# Substitutions in a minibinder against a bacterial response regulatory domain-containing protein

The target is a bacterial response regulatory domain-containing protein.

Target sequence: MLFEDVCPGCGTPLTGRRGEGKMEPPVRPTVLCIDDDPLVLHFYRAFLESRGYRVVTAAEGLFGLATATRDRPDVILLDVMLRGLSGFDICRKLRAEPTLQTTPIILLTVWDQPSLQNTGRAAGATVTLRKPADPDTILSAIEQVLRDRSDEPRE

Starting binder sequence: PSRRDYDERLERIIEYIERIKRSDDIEELEEAYRNLLREKREIKEELERDEDLTPDERLRYALIHVSYLRSDLKFLERRIRRLRRRRR

Modelled complex:
Amino acid sequence: MLFEDVCPGCGTPLTGRRGEGKMEPPVRPTVLCIDDDPLVLHFYRAFLESRGYRVVTAAEGLFGLATATRDRPDVILLDVMLRGLSGFDICRKLRAEPTLQTTPIILLTVWDQPSLQNTGRAAGATVTLRKPADPDTILSAIEQVLRDRSDEPRE
Amino acid sequence: PSRRDYDERLERIIEYIERIKRSDDIEELEEAYRNLLREKREIKEELERDEDLTPDERLRYALIHVSYLRSDLKFLERRIRRLRRRRR
């Protein structure tokens, strides 16, 4: 007997399901990209989708917050230099949402301050990357934070 | 243009911006702002036309160059605004 999905609670078969004994993730991880430049968002989408991610974009910080709360992405890629509230402010607001407290947040910013990592961490960021950031470095950061999340103790 | 040409172009822009960030000359900062706007437009157009790049390479170069220049433009804008307030 073969199933695409497992029967609830029975711990069957070869395909993953939510719940105990989750095996393979059949669904692409979702990356939410928040940046106020539509062209930058276009390139993030094209690049990350080619790497197997599902991408959601937001061109404004507060819209990004609403989108994150609604869609519950697996990782958030957040630019610091937004119009209006800074990416640091948005990061703090994301962490104030109960459903997003453990969601990985990767901040991106141009280098200008020696305390950048401390500022990002204080705002609740998981990782802060300095621009120009090689796309492979961004991809590796996404992979790492997703790996670390799956290794968290389970209940 | 070769893949190496894009890397060297980025290095030149980085060196330029790092020097400009030390300046308190508002006119120099404004000129840099205009130069970066032009660069952002030109690099996007050159990447779109470059038949020597794979589609993947084109996306990677577009992402790194455009994202960096966008953030530098905003940094310069904020710096110019801050300096104008201090001189009043």
């Amino acid at each position: 007997m073969l199933f695409e999905d497992v029967c609830p609670g029975c711990g069957t078969p070869l395909t993953g399901r939510r719940g105990e004994g989750k095996m393979e993730p059949p669904v692409r991880p979702t990356v939410l990209c928040i940046d106020d430049d539509p062209l930058v968002l276009h390139f993030y989408r094209a690049f990350l989708e080619s790497r197997g991610y599902r991408v959601v974009t937001a061109a404004e910080g507060l819209f990004g917050l609403a989108t994150a709360t609604r869609d519950r992405p697996d990782v958030i890629l957040l630019d610091v230099m937004l119009r209006g509230l800074s990416g640091f402010d948005i990061c703090r607001k994301l962490r104030a949402e109960p459903t997003l407290q453990t969601t990985p947040i990767i901040l991106l910013t141009v280098w200008d301050q020696p305390s950048l990592q401390n500022t990002g961490r204080a705002a609740g960021a998981t990782v802060t990357l300095r621009k120009p950031a090689d796309p492979d470095t961004i991809l590796s950061a996404i992979e790492q934070v997703l790996r670390d999340r799956s290794d968290e103790p389970r209940e | 243009p070769s893949r190496r040409d894009y890397d060297e172009r980025l290095e030149r822009i980085i060196e330029y911006i790092e020097r400009i960030k030390r300046s308190d000359d508002i006119e120099e900062l404004e000129e840099a702002y205009r130069n970066l706007l032009r660069e952002k437009r030109e690099i996007k157009e050159e990447l779109e036309r470059d038949e020597d790049l794979t589609p993947d390479e084109r996306l990677r170069y577009a992402l790194i160059h455009v994202s960096y220049l966008r953030s530098d433009l905003k940094f310069l804008e904020r710096r110019i605004r801050r300096l104008r307030r201090r001189r009043r």

All structures and outcomes here come from computation, not from measurement in an assay.

## E18P + R60L

E18P + R60L makes for a much worse predicted binder than the starting design. Binder E18, in helix 1, forms a salt bridge with target R130, while binder R60, in helix 3, lies against target F47 and pairs with D134 and D136. The mutant cannot be placed reliably on the target. Helix disruption by proline and the loss of charge pairs are both plausible causes.

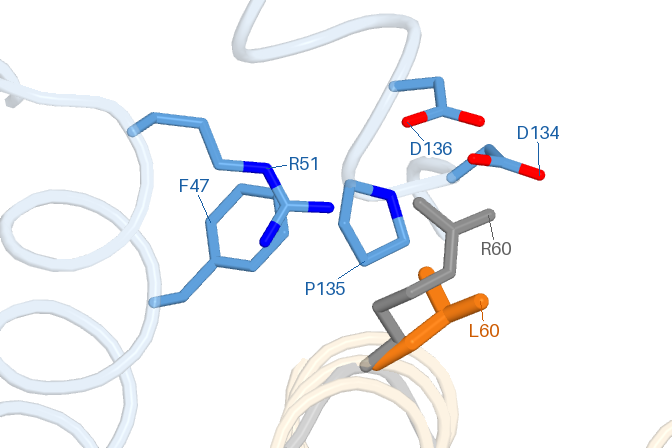
R60L, overlaid on the earlier design's pose near target F47, R51, D134 and D136, with the old side chain gray, the new one orange and target residues blue. Dashes in these pictures mark polar contacts in a single prediction; the text goes by what most predictions agree on, which may be fewer bonds.

## K21Y + K44F + S67W + K74F

K21Y + K44F + S67W + K74F probably impairs binding severely. Binder F44, in helix 2, extends its contact from target L39 to H42 and F43, but neither Y21 nor F74 settles on the target. Binder W67 rests against target K131 and P132, without serine's hydrogen bonds to K131 or its contact with V40. The binder repositions and its L10 and I14 leave target P132, suggesting that the added aromatic bulk does not fit the original arrangement.

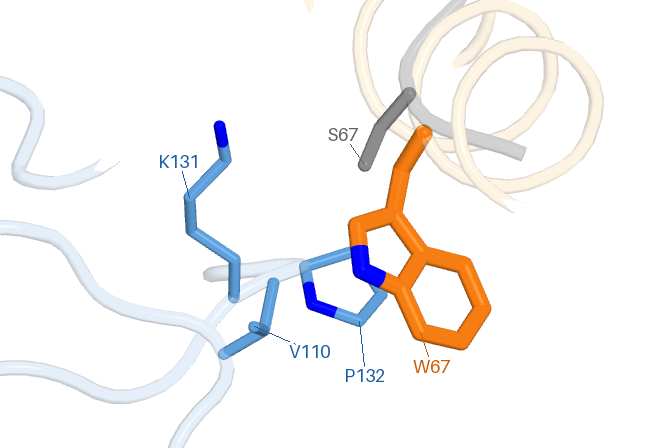
S67W near target V110, K131 and P132, with the old binder overlaid on the new pose.

## A62V + S67M

A62V + S67M is a large predicted regression from the running best, still the starting design. Binder A62 originally touches target F43, and binder S67 hydrogen-bonds to target K131. Both replacements are larger, and methionine lacks serine's hydroxyl. No dependable complex emerges, so crowding along helix 3 is only a possible explanation.

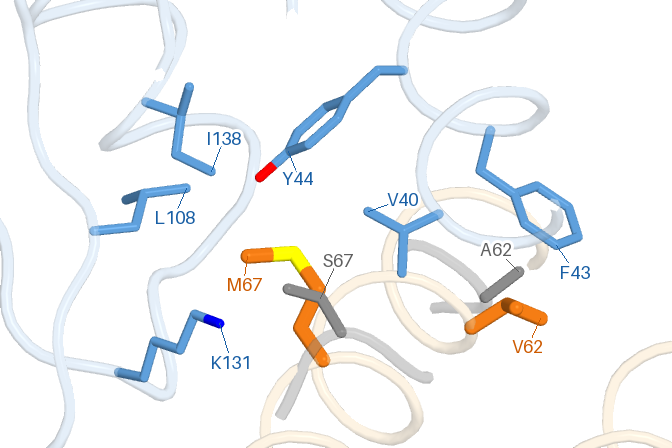
S67M and A62V with target V40, F43, Y44 and K131.

## S71Y

After S71Y, the binder is expected to hold the target more loosely than the running best does. Binder S71, in helix 3, touches target V110 and hydrogen-bonds to K131. Tyrosine keeps V110 and reaches M81 but gives up that bond. Binder L10 and I14 also lose target P132, and binder S67 loses target V40, as though the ring wedges the surfaces apart.

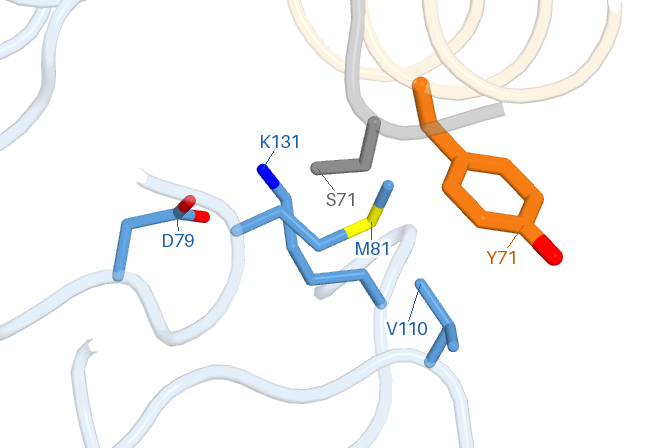
S71Y with target D79, M81, V110 and K131.

## D56S + V66I + D72K + F75K

D56S + V66I + D72K + F75K keeps predicted affinity near that of the running best. Binder position 56 exchanges a salt bridge with target R51 for contact with F47, and binder I66 meets target D37, L39 and V40 instead of L39 and F43. Binder K75 pairs with target D112, while K72 makes no lasting contact. The binder settles differently, with its L10 and I14 off target P132 and its K44 paired with target D37. Gains and losses appear to cancel, and the substitutions are not kept.

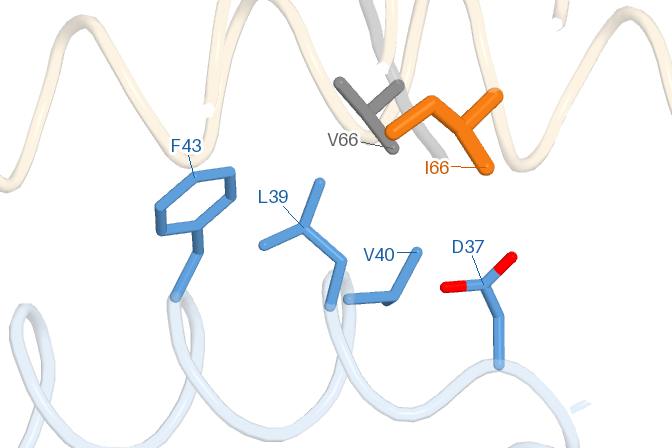
V66I with target D37, L39, V40 and F43.

## K74L

The predicted affinity of the K74L mutant comes out ahead of the running best. Binder K74, late in helix 3, pairs with target D36 and both touches M81 and hydrogen-bonds to its backbone. Leucine gives up the polar bonds and nestles against the target loop of M81, L82 and R83. Binder S71 now also reaches target M81, and binder E77 pairs with target R83. A compact nonpolar side chain seems to suit this loop better than a buried charge. K74L is carried forward.

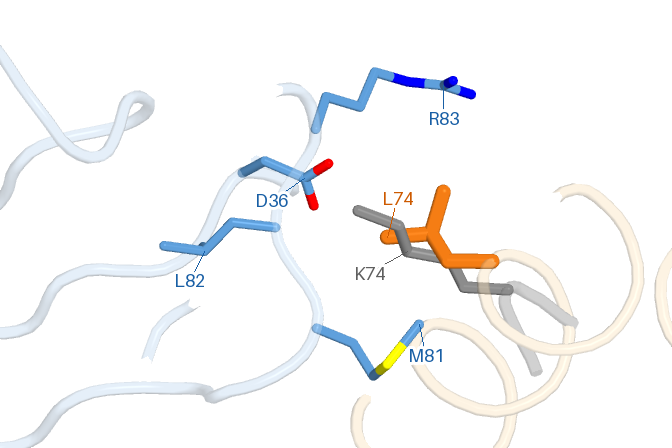
K74L with target D36, M81, L82 and R83.

## E77W

E77W makes for an essentially unchanged binder in the prediction. Binder E77 loses its new salt bridge with target R83, and the tryptophan finds no stable partner. That bridge therefore seems to contribute little, as is common for exposed charge pairs. The running best retains E77.

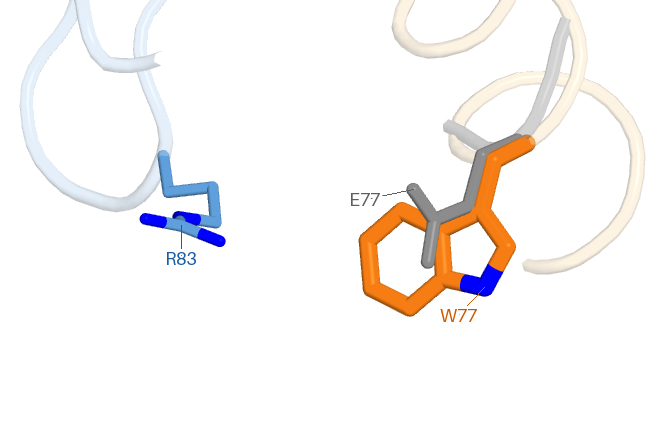
E77W with target R83.

## K21L + K44Y + L63H + D72K

K21L + K44Y + L63H + D72K probably impairs binding. Binder L21 loses lysine's hydrogen bond to the backbone of target V110, although binder K72 now touches V110 and binder Y44 adds target F43. Binder H63 keeps leucine's neighbors, target F43, Y44, F47 and P135, but brings a polar ring into this hydrophobic patch. Binder R60 also leaves target F47, and binder S71 loses a hydrogen bond to target D79. The histidine is a reasonable suspect, though its effect is not isolated.

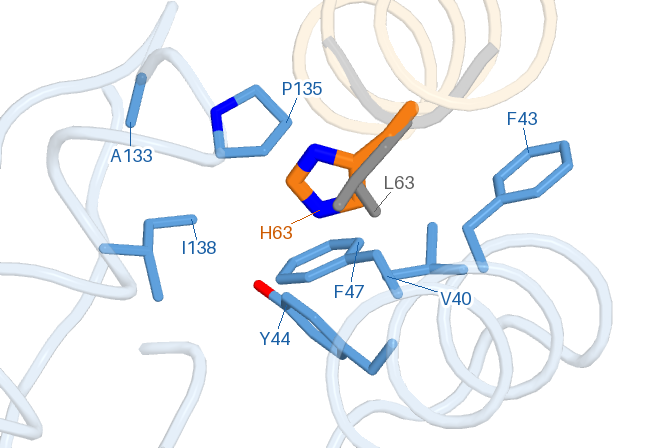
L63H with target F43, Y44, F47 and P135.

## L59I + D72E

L59I + D72E is a predicted improvement on the running best. Binder I59, early in helix 3, retains target A46 and F47 but no longer reaches F43. Binder E72 lies against target V110, which the shorter aspartate only grazes, while binder K21 loses its hydrogen bond to that residue's backbone. These modest differences do not clearly explain the gain or assign it to either substitution. Both are carried forward.

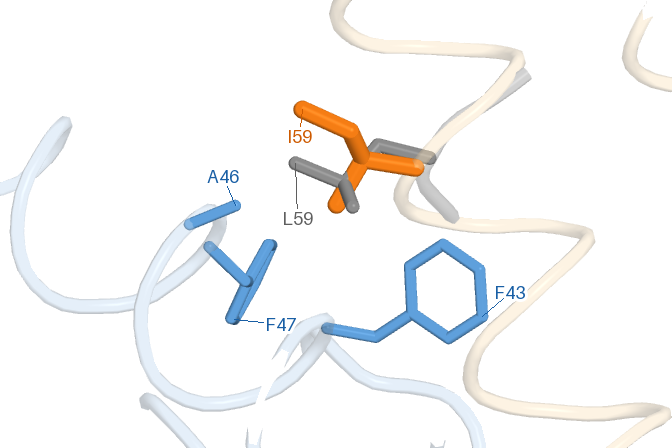
L59I with target F43, A46 and F47.

## K21R + D56G + I59L + E77M

After K21R + D56G + I59L + E77M, the modelled binder holds the target far more loosely than the running best does. Binder G56 and M77 forfeit salt bridges with target R51 and R83, respectively, and binder R21 stays clear of the target. The binder moves, taking its L59 to target F43, Y44, F47 and P135, its L10 and I14 away from target P132, and its K40 away from target D37. Leucine at 59 is compatible with the original pose, so the movement probably depends on the other substitutions.

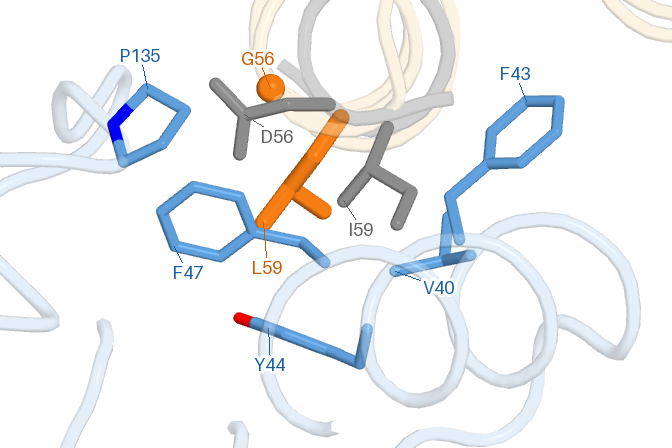
I59L and D56G near target F43, Y44, F47 and P135, with the old binder overlaid on the new pose.

## D56E + I59W + I64M + R78G

With the running best as the baseline, D56E + I59W + I64M + R78G lowers predicted affinity. Binder E56 preserves the salt bridge with target R51. Binder W59 adds target F43 and S50, and binder M64 adds target D134 beside P135. However, binder G78 loses arginine's contact with target M81 and its hydrogen bond to the L82 backbone, and binder R60 leaves target F47. The wider coverage apparently fails to offset these losses, and glycine may also loosen helix 3.

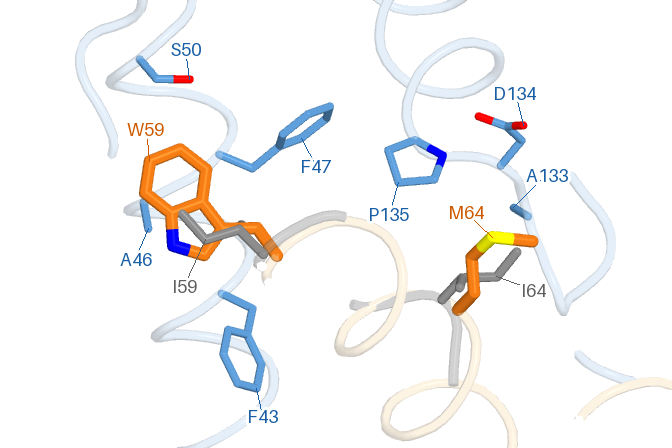
I59W and I64M with target F43, A46, F47, S50, D134 and P135.

## L10F + R60A + L63V + R78K

The computed affinity of the L10F + R60A + L63V + R78K mutant falls far behind the running best. Binder A60 touches only target P135, losing F47 and the salt bridges with D134 and D136. Binder V63 keeps target Y44 and P135 but falls short of F43 and F47. Binder F10 stays on target P132 as binder I14 leaves it, and binder K78 keeps the bond to target L82 but loses M81. Shortening the side chains at 60 and 63 likely leaves the aromatic patch underfilled, though neither is tested alone.

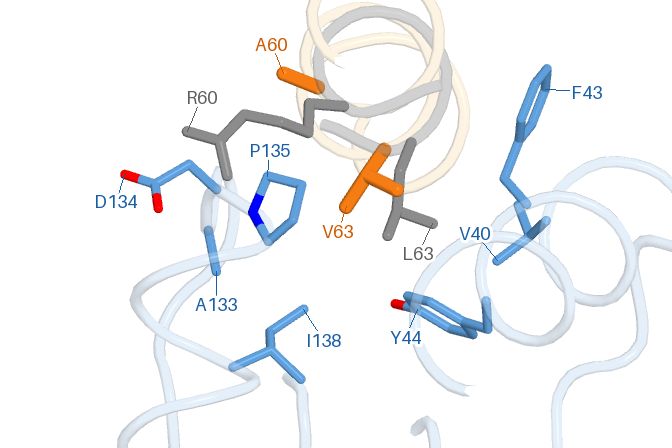
L63V and R60A with target F43, Y44, D134 and P135.

## Y68H

Y68H leaves predicted binding about the same. Binder Y68, midway along helix 3, lies against target V110, K131 and P132. The smaller histidine ring keeps K131 and P132, suggesting that the reach to V110 is dispensable here. The running best retains tyrosine.

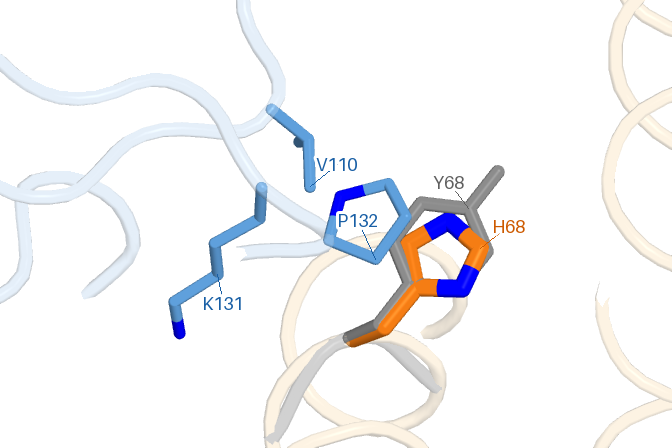
Y68H with target V110, K131 and P132.

## I59S

I59S probably weakens binding. Binder I59 covers target A46 and F47, whereas serine reaches only F47. Because the substitution stands alone, it supports a preference for a medium-sized nonpolar side chain over a small polar one at this edge of the hydrophobic patch.

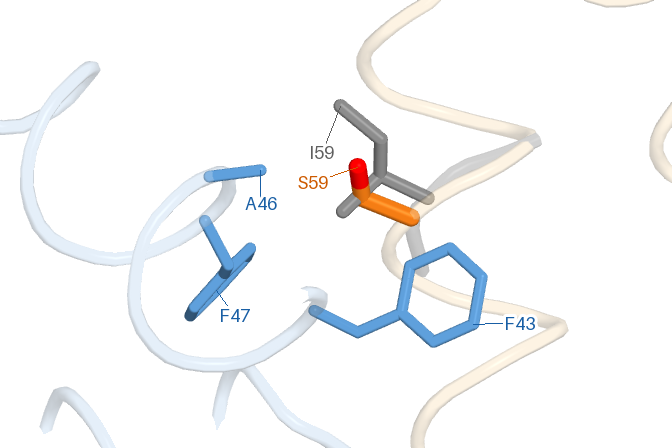
I59S with target F43, A46 and F47.

## I64L

I64L brings no appreciable predicted change from the running best. Binder I64 rests on target P135, and leucine adds P132. Either isomer appears to cover this proline-containing loop adequately, and the added contact brings no evident benefit. Isoleucine stays.

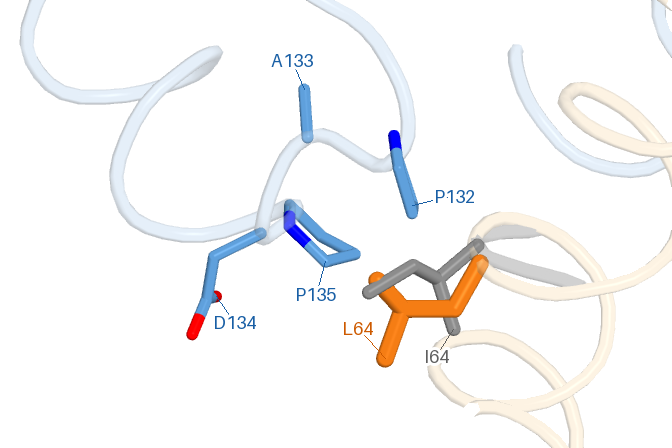
I64L with target P132, A133, D134 and P135.

## Y33R + R60K + A62G + R70K

After Y33R + R60K + A62G + R70K, the binder is predicted to hold the target more tightly than the running best does. Binder R70 pairs with target D36 and D37 and sits near the positively charged R83. Lysine instead pairs with target D35, D36 and D79, still touches D37 and hydrogen-bonds to the M81 backbone, although it approaches the positive K131. Binder K60 keeps target F47 and D136, exchanging the D134 salt bridge for contact with P135. Binder G62 only brushes target F43, and binder position 33 remains outside the interface. The fit of lysine's compact charged tip into the acidic cluster is an attractive explanation, but no mutant isolates it. All four substitutions are carried forward.

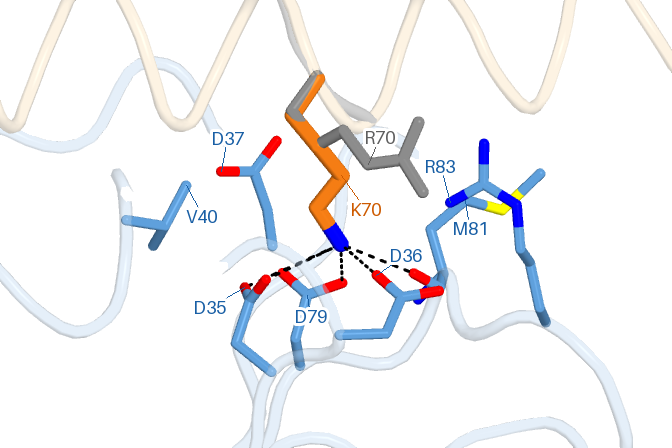
R70K with target D35, D36, D37, D79, M81 and R83.

## S71E

Relative to the running best, S71E lowers predicted affinity. Binder S71 touches target M81 and V110 and hydrogen-bonds to K131. Glutamate forms a salt bridge with K131 and hydrogen bonds to T109 and the V110 backbone, but places its negative charge near target D79. Repulsion and the cost of burying a carboxylate may outweigh the new bonds. Together with S71Y, this suggests that the site prefers a small, neutral side chain, and serine is retained.

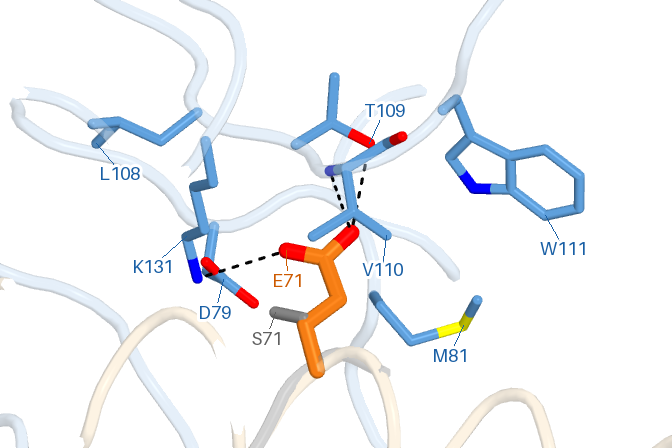
S71E with target D79, M81, T109, V110 and K131.

## The resulting design

The best design overall carries Y33R + L59I + R60K + A62G + R70K + D72E + K74L. It is predicted to bind far better than the starting design, with a confidently modelled interface.

Final binder sequence: PSRRDYDERLERIIEYIERIKRSDDIEELEEARRNLLREKREIKEELERDEDLTPDERIKYGLIHVSYLKSELLFLERRIRRLRRRRR

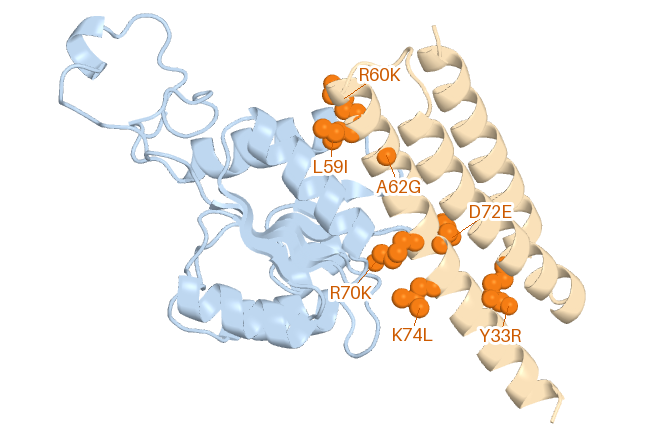
The final complex, with the target pale blue, the binder pale orange and side chains that differ from the start as orange spheres.

## What the predictions favor

Binder helix 3 carries most of the interface. The predictions favor medium aliphatic side chains at binder positions 59, 63, 64 and 66, covering target L39, F43, Y44, A46, F47 and P135. They also favor leucine at binder 74 against the target loop from M81 to R83, the only gain traced to a single substitution. Binder L10 and I14, with a ring at 68, cover target P132.

Positive side chains are favored at binder 70, facing target D35, D36 and D79, and at binder 60, spanning target F47 and D136. The best design has lysine at both, although the evidence comes from combined substitutions. It also retains the small serines at binder 67 and 71, which hydrogen-bond to target K131, and binder R78 against target M81 and L82. Binder positions 64, 68 and 77 tolerate the single replacements tried.

The clearest things to avoid are a bulky or acidic residue at binder 71 and a small polar one at 59. Combined mutants also argue, less directly, against enlarging binder 67, removing the charge at 60, or making 63 shorter or polar. Additional contacts alone do not ensure better predicted binding; size and charge must suit the site.